# Designing a minibinder against a helical site on Ag1

The site on Ag1 considered here poses a problem of mixed chemistry. Its largely helical surface places hydrophobic side chains among acidic and basic ones, and a partner that covers the former must also accommodate the latter, since taking a charge out of water is costly.

Target sequence: MQHWPLCILLLCLVFCDVSTQRKKKTVQTLSRGWGDDISWAQTYEEGLAKAAKSKKPLMIIHHLEDCPHSIALKKAFSEHQSIQRMAKSEFIMLNLVHETTDTHLAPDGFYVPRIMFVDPTLTVRADIVGKYANRMYTYEPDDIDFLAENMIKAKILLKEEHEEHDDL

Starting minibinder sequence: PSREEMYAQIMQDLADLREEVADDPELKIGVEIEMIIMSNKIAEGEDAKVLMKSNRDFIKFIREEHKKNQQ

In silico complex, binder last:
């Protein structure tokens, strides 16, 4: 019994499919490659309004389309199942390909990629930090699980501010 | 302890934490997501000592938030 002819046929089928799929262009969306199943806000003002109404935290990703560090993080982010699930259902999501004038979103500089969290009361959470003291809000692709853990932390911390009761 | 024993302890500690905070749905869901993340790190063969430290820090955070929620 020879296995090699079957393996060759399977490889040919897979590679033919790859060539066909390269002709199908992905639709350019507000996701900008960060995940097409996520509902992305268009502007910072829209993101703030949605966060306040929904009582969900706002997660803001500053990036540039031609920045290698931003591209590498985007790949890890878009492929991470737990991040995509949390972003889809637990956060108001915004990605910006330009700097804002709001200096609260850049407390230690205007580098990219930079990821900030804003609570539903519209306070920027500068206390949710990555691993790097000289760029506290950046993540490397290898830090993607740490980013996911910071998203868990942000969801828990930012939700607690909504549990106040109006009883007397 | 061996690498495999450390991995097993990490997952057992998270399973125990999940039950410890089961009365708080938000914390329970957070622990369940962390269990998925940690399982993937283990499957990728990440350094068990590094994962043990990370896991202790996560458990401490959840326990502190759980204590606050009971006040």
């Amino acid at each position: 019994m020879q296995h090699w002819p079957l393996c060759i046929l399977l490889l040919c089928l897979v590679f033919c499919d790859v060539s066909t799929q390269r002709k199908k262009k992905t639709v350019q969306t507000l996701s900008r490659g960060w995940g097409d199943d996520i509902s992305w806000a268009q502007t910072y003002e829209e993101g703030l309004a949605k966060a306040a109404k929904s009582k969900k935290p706002l997660m803001i990703i500053h990036h540039l389309e031609d920045c290698p560090h931003s591209i590498a993080l985007k790949k890890a982010f878009s492929e991470h199942q737990s991040i995509q699930r949390m972003a889809k259902s637990e956060f108001i999501m915004l990605n910006l390909v330009h700097e804002t004038t709001d200096t609260h979103l850049a407390p230690d500089g205007f580098y990219v990629p930079r990821i900030m969290f804003v609570d539903p009361t519209l306070t920027v959470r500068a206390d949710i930090v990555g691993k790097y003291a000289n760029r506290m809000y950046t993540y490397e692709p290898d830090d993607i699980d740490f980013l996911a853990e910071n998203m868990i932390k942000a969801k828990i911390l930012l939700k607690e501010e909504h549990e106040e009761h109006d009883d007397l | 302890p061996s690498r495999e024993e450390m991995y097993a302890q990490i997952m057992q500690d998270l399973a125990d934490l999940r039950e410890e905070v089961a009365d708080d749905p938000e914390l329970k869901i957070g622990v369940e997501i962390e269990m998925i993340i940690m399982s993937n790190k283990i499957a990728e063969g990440e350094d068990a000592k590094v994962l043990m430290k990370s896991n202790r820090d996560f458990i401490k955070f959840i326990r502190e938030e759980h204590k606050k929620n009971q006040q």

All structures and effects described here were computed, and none was measured. Each variant was made from the running best and compared with it. The binder had 71 residues, and every residue numbered 80 or above belongs to the target. The starting design could not be placed on Ag1 with confidence.

## Side chains of the second and third helices

The first variant, M38K in binder helix 2, was disfavored by the calculation. It replaced a flexible, nonpolar methionine with a positively charged lysine. Neither design had a dependable position on the target, so no contact could explain the difference.

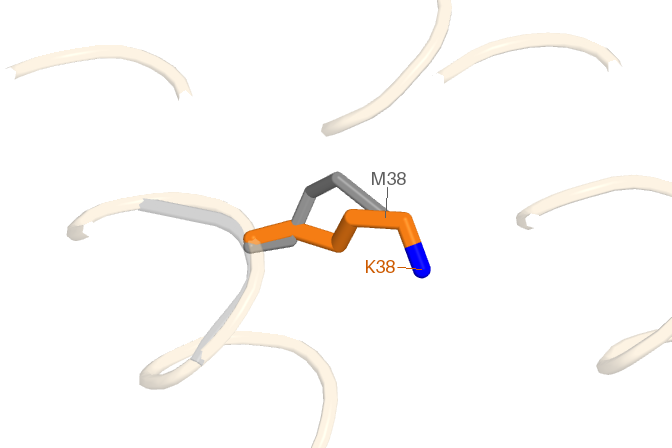
M38K, with the old binder laid onto the new pose, the old side chain gray and the new orange; target residues, blue in close-ups, are too distant to appear here. Each close-up shows one of several predicted models, with close polar atoms joined by dashes; the text counts only contacts that most of the models share.

F61L, in binder helix 3, was predicted to impair binding. Leucine kept the position hydrophobic but offered less surface than the aromatic ring. The binder's placement was still too uncertain to interpret, and the starting design remained the running best.

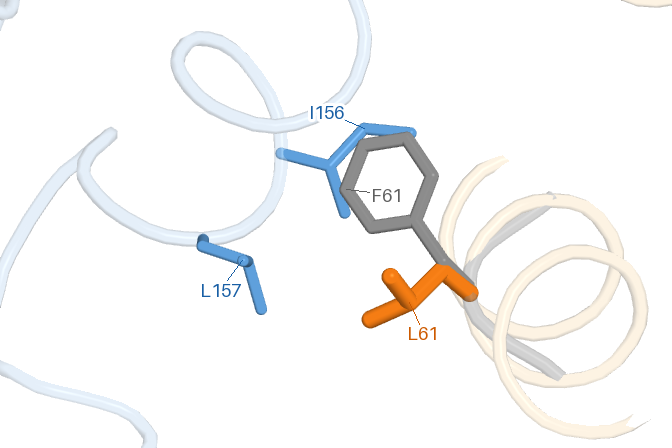
F61L near target I156 and L157, with the old binder laid onto the new pose.

The helix 2 swap I36E was computed to be strongly favorable. The binder now took up a well-defined pose, in which E36 formed a hydrogen bond with target S82 and a salt bridge with target R85. Isoleucine can make neither interaction, so the carboxylate probably helped fix the helix against this polar patch. I36E was carried forward.

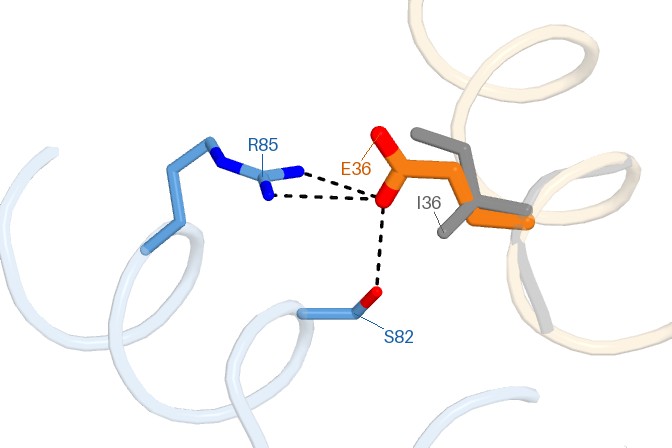
I36E with target S82 and R85.

F61L+I62M, at adjacent positions in helix 3, was much less likely to bind, by the model. In the running best, binder F61 lay against target K153, I156 and L157, while I62 only grazed I156. After the swaps, the pose became uncertain. The ring's broader contact made its loss the likelier cause, but this pair alone could not apportion the effect.

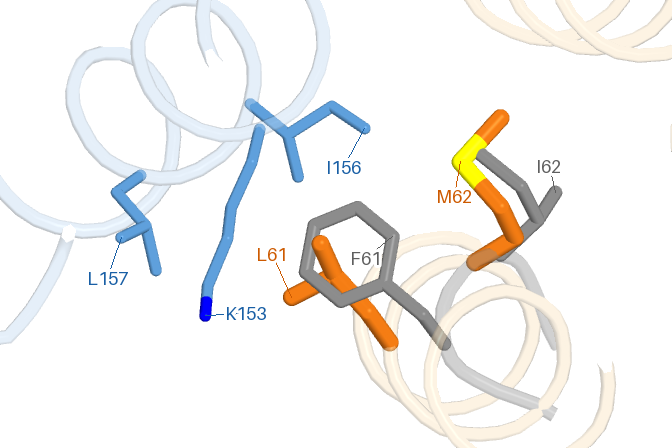
F61L+I62M with target K153, I156 and L157.

## Around target D145 and E149

K41A, in helix 2, was predicted to be highly deleterious. Binder K41 had rested against target D145 and formed a salt bridge with E149, and the alanine variant had no reliable placement. Removing the lysine plausibly left this acidic patch without a positive partner.

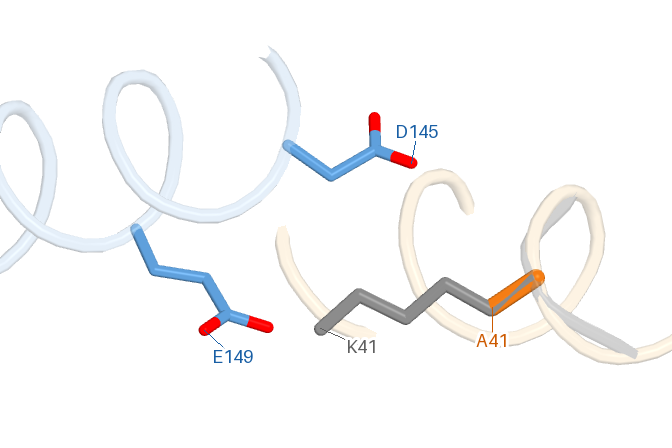
K41A with target D145 and E149, the variant laid onto the earlier pose.

The calculation strongly disfavored I37N, one turn back along the same helix. Binder I37 had fitted against target D145, A148 and E149, whereas no dependable pose emerged with asparagine. Even acidic residues have carbon atoms that a nonpolar neighbor can cover. A polar amide was probably a poor match for those atoms and for the methyl group of A148.

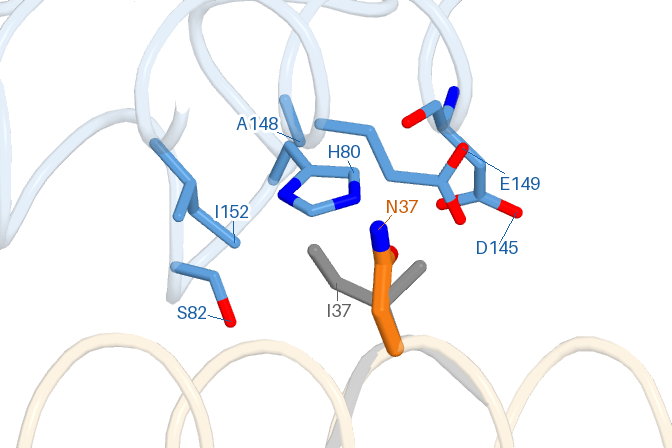
I37N laid onto the earlier pose, among target residues including D145, A148 and E149.

## Along target I152 to K159 and the neighboring M86

F61L, now made alone on the design carrying I36E, was computed to be strongly unfavorable. Binder L61 still touched target I156 and L157 but lost the ring's contact with K153, and the pose shifted. Binder I33 gained a contact with target S82, while binder E26 lost its salt bridge to K155, L27 its contact with I156, and E36 its hydrogen bond to S82. The phenylalanine thus seemed to support the alignment of the whole interface, and replacing it was costly even without I62M.

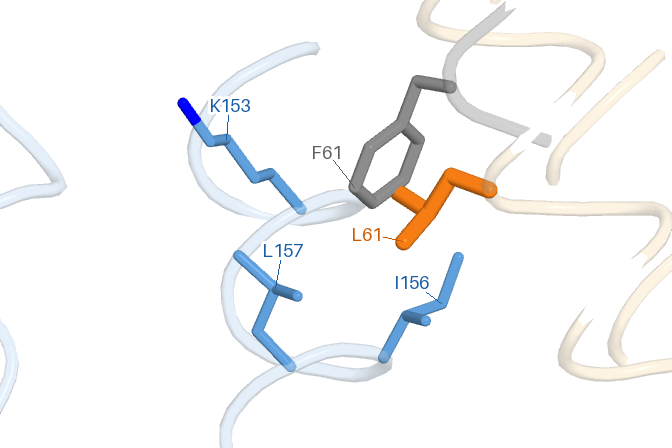
F61L with target K153, I156 and L157.

E26R, a charge reversal early in helix 2, was predicted to impair binding severely. Binder E26 had formed salt bridges with target K155 and K159, although it also sat near the acidic E90. With arginine, the binder could no longer be placed reliably. Facing those lysines with a positive charge probably cost more than any relief near E90 could repay.

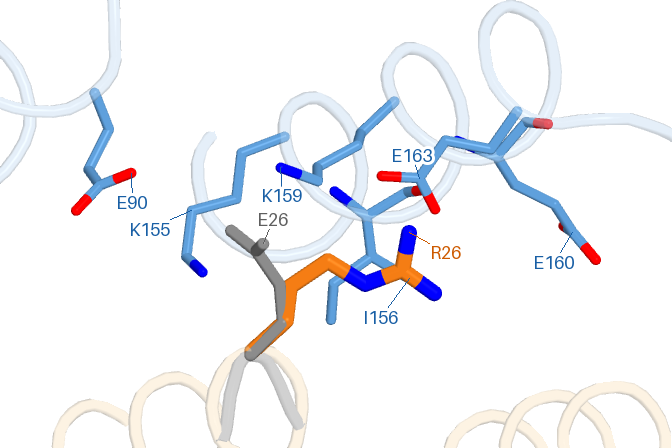
E26R laid onto the earlier pose, with target residues including E90, K155 and K159.

I33L made the design less likely to bind, by the model. Either side chain at this helix 2 position contacted target M86 and I152, but in the variant binder F58 lost its contact with I152. Leucine and isoleucine have the same atoms and branch at different points, so the change in shape may have disturbed how neighboring side chains shared the hydrophobic surface.

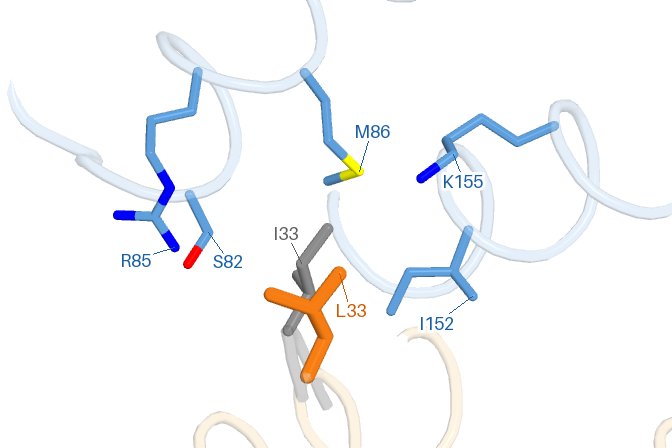
I33L with target M86, I152 and nearby residues.

I29E, also in helix 2, was predicted to improve binding. The isoleucine had made only glancing contact with target K155, whereas glutamate formed a salt bridge with it. Binder E29 also lay near the like charge of target E90, but the attraction apparently outweighed that cost. I29E joined I36E in the running best.

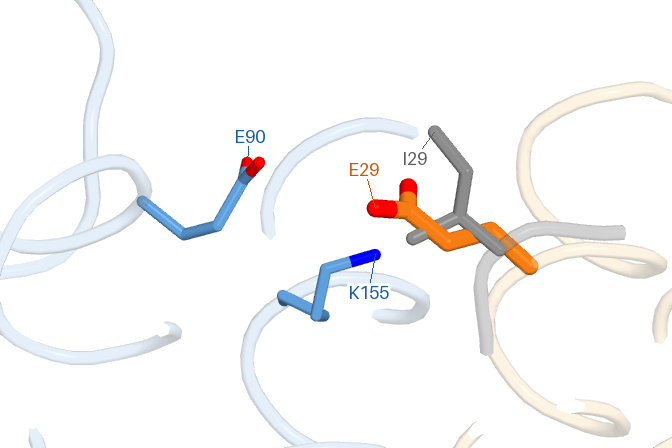
I29E with target E90 and K155.

## The charged flanks and the surface between them

The helix 2 pair M38K+K41A was strongly favored by the calculation. Binder M38 had made no consistent contact with the target, while K38 took over the salt bridge to E149 previously made by K41. A41 merely brushed target D145. Elsewhere, binder S54 gained a hydrogen bond to E149, and binder E46 no longer sat close to the like charge of D145.

Each swap had been unfavorable alone, though on earlier designs, so neither could take the credit. One reading is that target E149 needed a lysine partner, and that position 38 supplied it with better geometry once the pose was established and K41 was gone. Both swaps were carried forward.

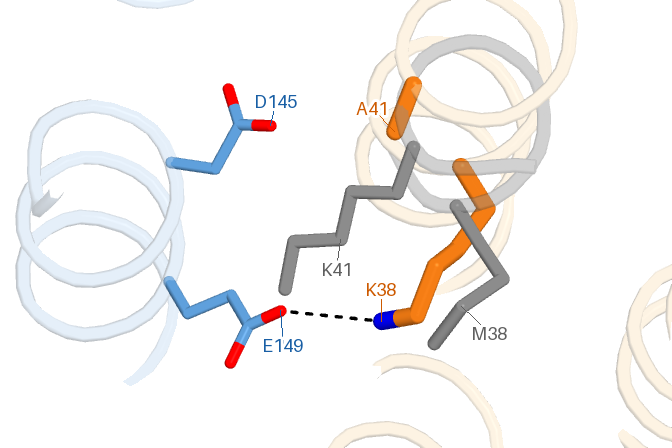
M38K+K41A with target D145 and E149.

E26D was predicted to be neutral. In the running best, binder E26 formed a salt bridge with target K155 and leaned on K159. The shorter aspartate kept the K159 contact, lost the bridge and came near the acidic target E163. Perhaps binder E29, which also paired with K155, made that loss tolerable. The running best kept E26.

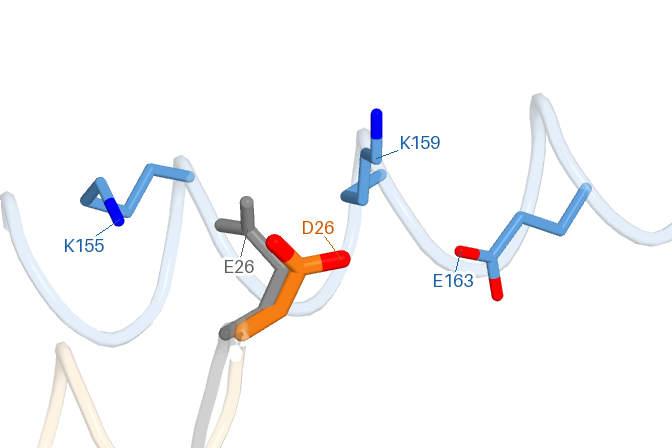
E26D with target K155, K159 and E163.

I33E was computed to be highly unfavorable. Glutamate preserved the contacts with target M86 and I152 and even added a salt bridge to K155. However, binder E26 and E29 lost their own bridges to that lysine, and E36 lost its hydrogen bond to target S82. The new carboxylate probably competed for an occupied partner while paying to sit in nonpolar surroundings. A new salt bridge has to be weighed against what it displaces.

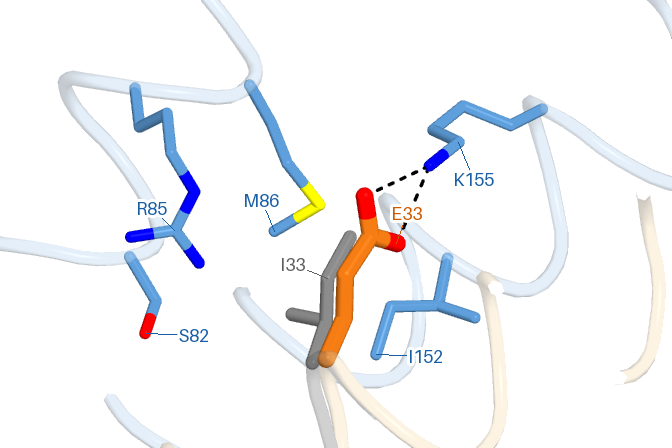
I33E with target residues including M86, I152 and K155.

S54R, in helix 3, left predicted binding about the same. The serine's hydrogen bond to target E149 became a salt bridge, while binder E46 came close to the like charge of target D145. These changes may have offset each other, or E149 may have gained little from another positive partner beside binder K38. The swap was not kept.

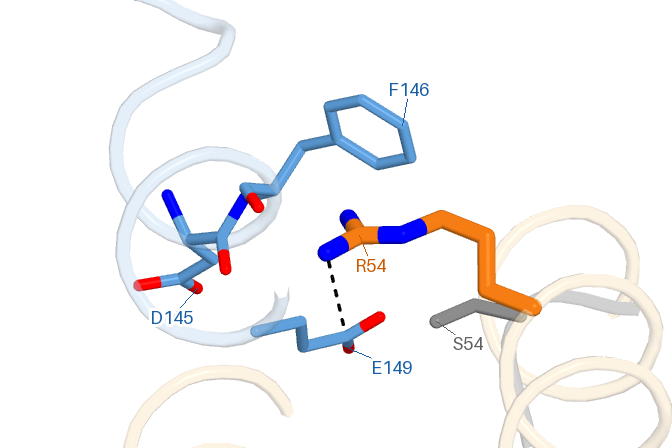
S54R with target D145, F146 and E149.

With E36R+I37M, the design was far less likely to bind, by the model. Binder position 36 lost its hydrogen bond to target S82 and its salt bridge with R85, and instead held a positive charge near that arginine. Binder I37 had by now been touching target S82, D145 and A148, whereas methionine touched H80, A148 and E149. Binder E26 also moved near the acidic target E90. Repulsion from R85 was a plausible cause, although the methionine's share could not be separated.

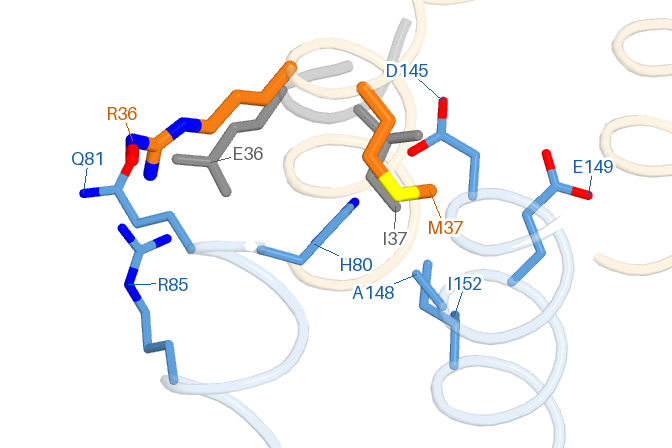
E36R+I37M with target residues including H80, R85, A148 and E149.

## Where helix 3 meets target I156

The calculation was essentially indifferent to E65Y. Binder E65 had lain against target I156, close to the like charge of E160. Tyrosine kept the I156 contact, removed the charge and added a hydrogen bond to the I156 backbone. These contacts looked better and did not explain the unchanged outcome. E65 stayed in the running best.

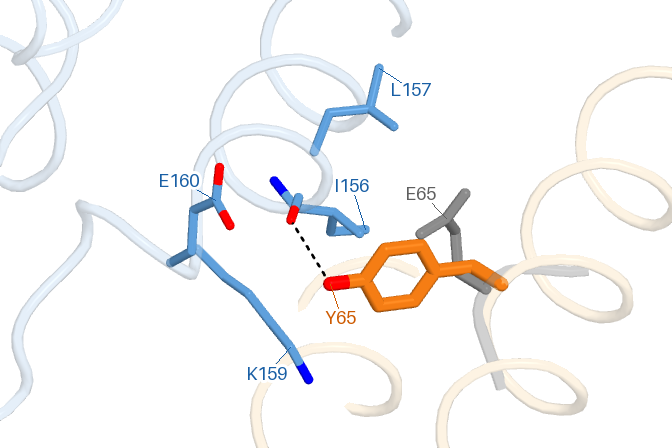
E65Y with target I156, L157, K159 and E160.

F61I was predicted to be strongly deleterious. Isoleucine reached target K153 and L157 but not I156. Binder I37 also lost contact with target S82, binder E44 approached the like charge of D145, and binder E26 exchanged its packing against K159 for a salt bridge. Leucine had earlier given up a different part of the same patch, which suggested that neither smaller side chain could span the surface covered by phenylalanine.

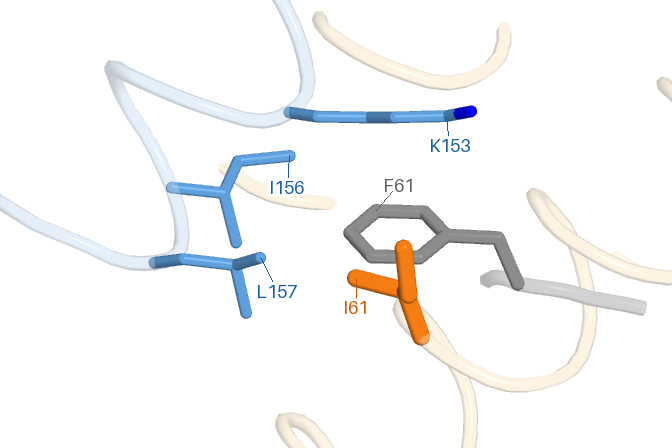
F61I with target K153, I156 and L157.

## The polar network at target E149

E34R, in helix 2, was heavily disfavored by the calculation. Binder E34 had touched target E149 despite their like charges. Arginine kept that contact and made a salt bridge, but binder S54 lost its hydrogen bond to E149. The larger, positive side chain may have crowded a site already served by binder K38 and S54, although the contacts only partly explained so large an effect.

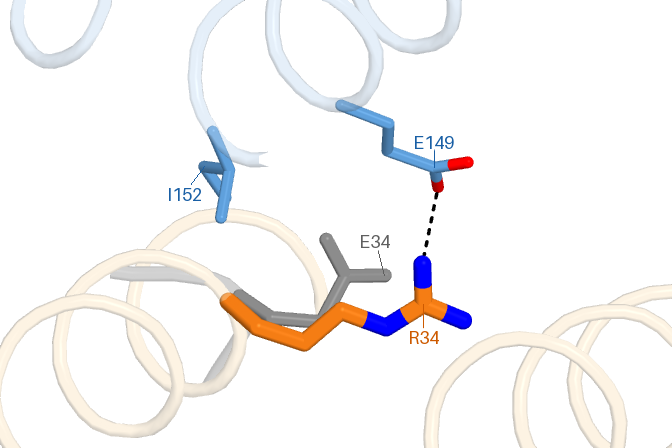
E34R with target E149 and I152.

E34R+K38R was predicted to impair binding greatly. Binder R34 again paired with target E149, while R38 made no lasting target contact in place of the lysine's salt bridge. The hydrogen bond from binder S54 was again lost, and binder E46 drew near the like charge of target D145. Because E34R had been strongly unfavorable alone, this showed only that K38R did not rescue it. Neither swap was kept.

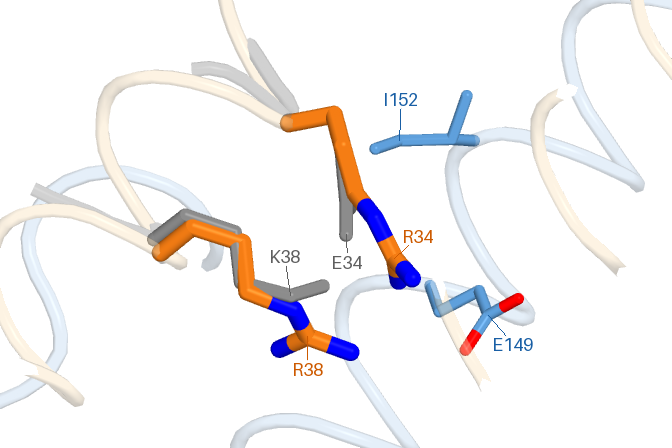
E34R+K38R with target E149 and I152.

## The interface as a whole

The best design overall carried I29E+I36E+M38K+K41A. It was computed to be far more favorable than the start, and its interface was predicted with confidence.

Final sequence: PSREEMYAQIMQDLADLREEVADDPELKEGVEIEMEIKSNAIAEGEDAKVLMKSNRDFIKFIREEHKKNQQ

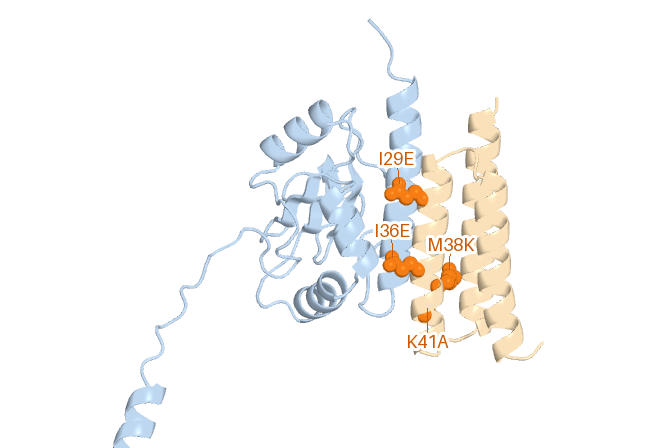
The whole final complex, with the target pale blue, the binder pale orange and the side chains that differ from the start shown as orange spheres.

The predictions favored a binder whose second and third helices presented closely fitted hydrophobic side chains. Binder F61 spanned target K153, I156 and L157, I33 covered M86 and I152, and I37 lay against S82, D145 and A148. Binder L27 and F58 added contacts with I156 and I152, respectively, but were never varied.

Around this center, the calculation favored charges matched to their local partners: glutamate at binder position 36 for target S82 and R85, acidic residues at 26 and 29 near K155, and a lysine for E149, best supplied at 38 together with alanine at 41. Aspartate at 26, arginine at 54 and tyrosine at 65 were tolerated without predicted gain.

The predictions argued against smaller aliphatic residues at binder position 61, leucine or glutamate at 33, asparagine at 37, and arginine at 26, at 34 or, less certainly, at 36. They also argued against removing the lysine partner of target E149 without replacing it. On this surface, the favored designs gave the target's charges suitable partners while preserving the hydrophobic fit and the hydrogen bonds already in place.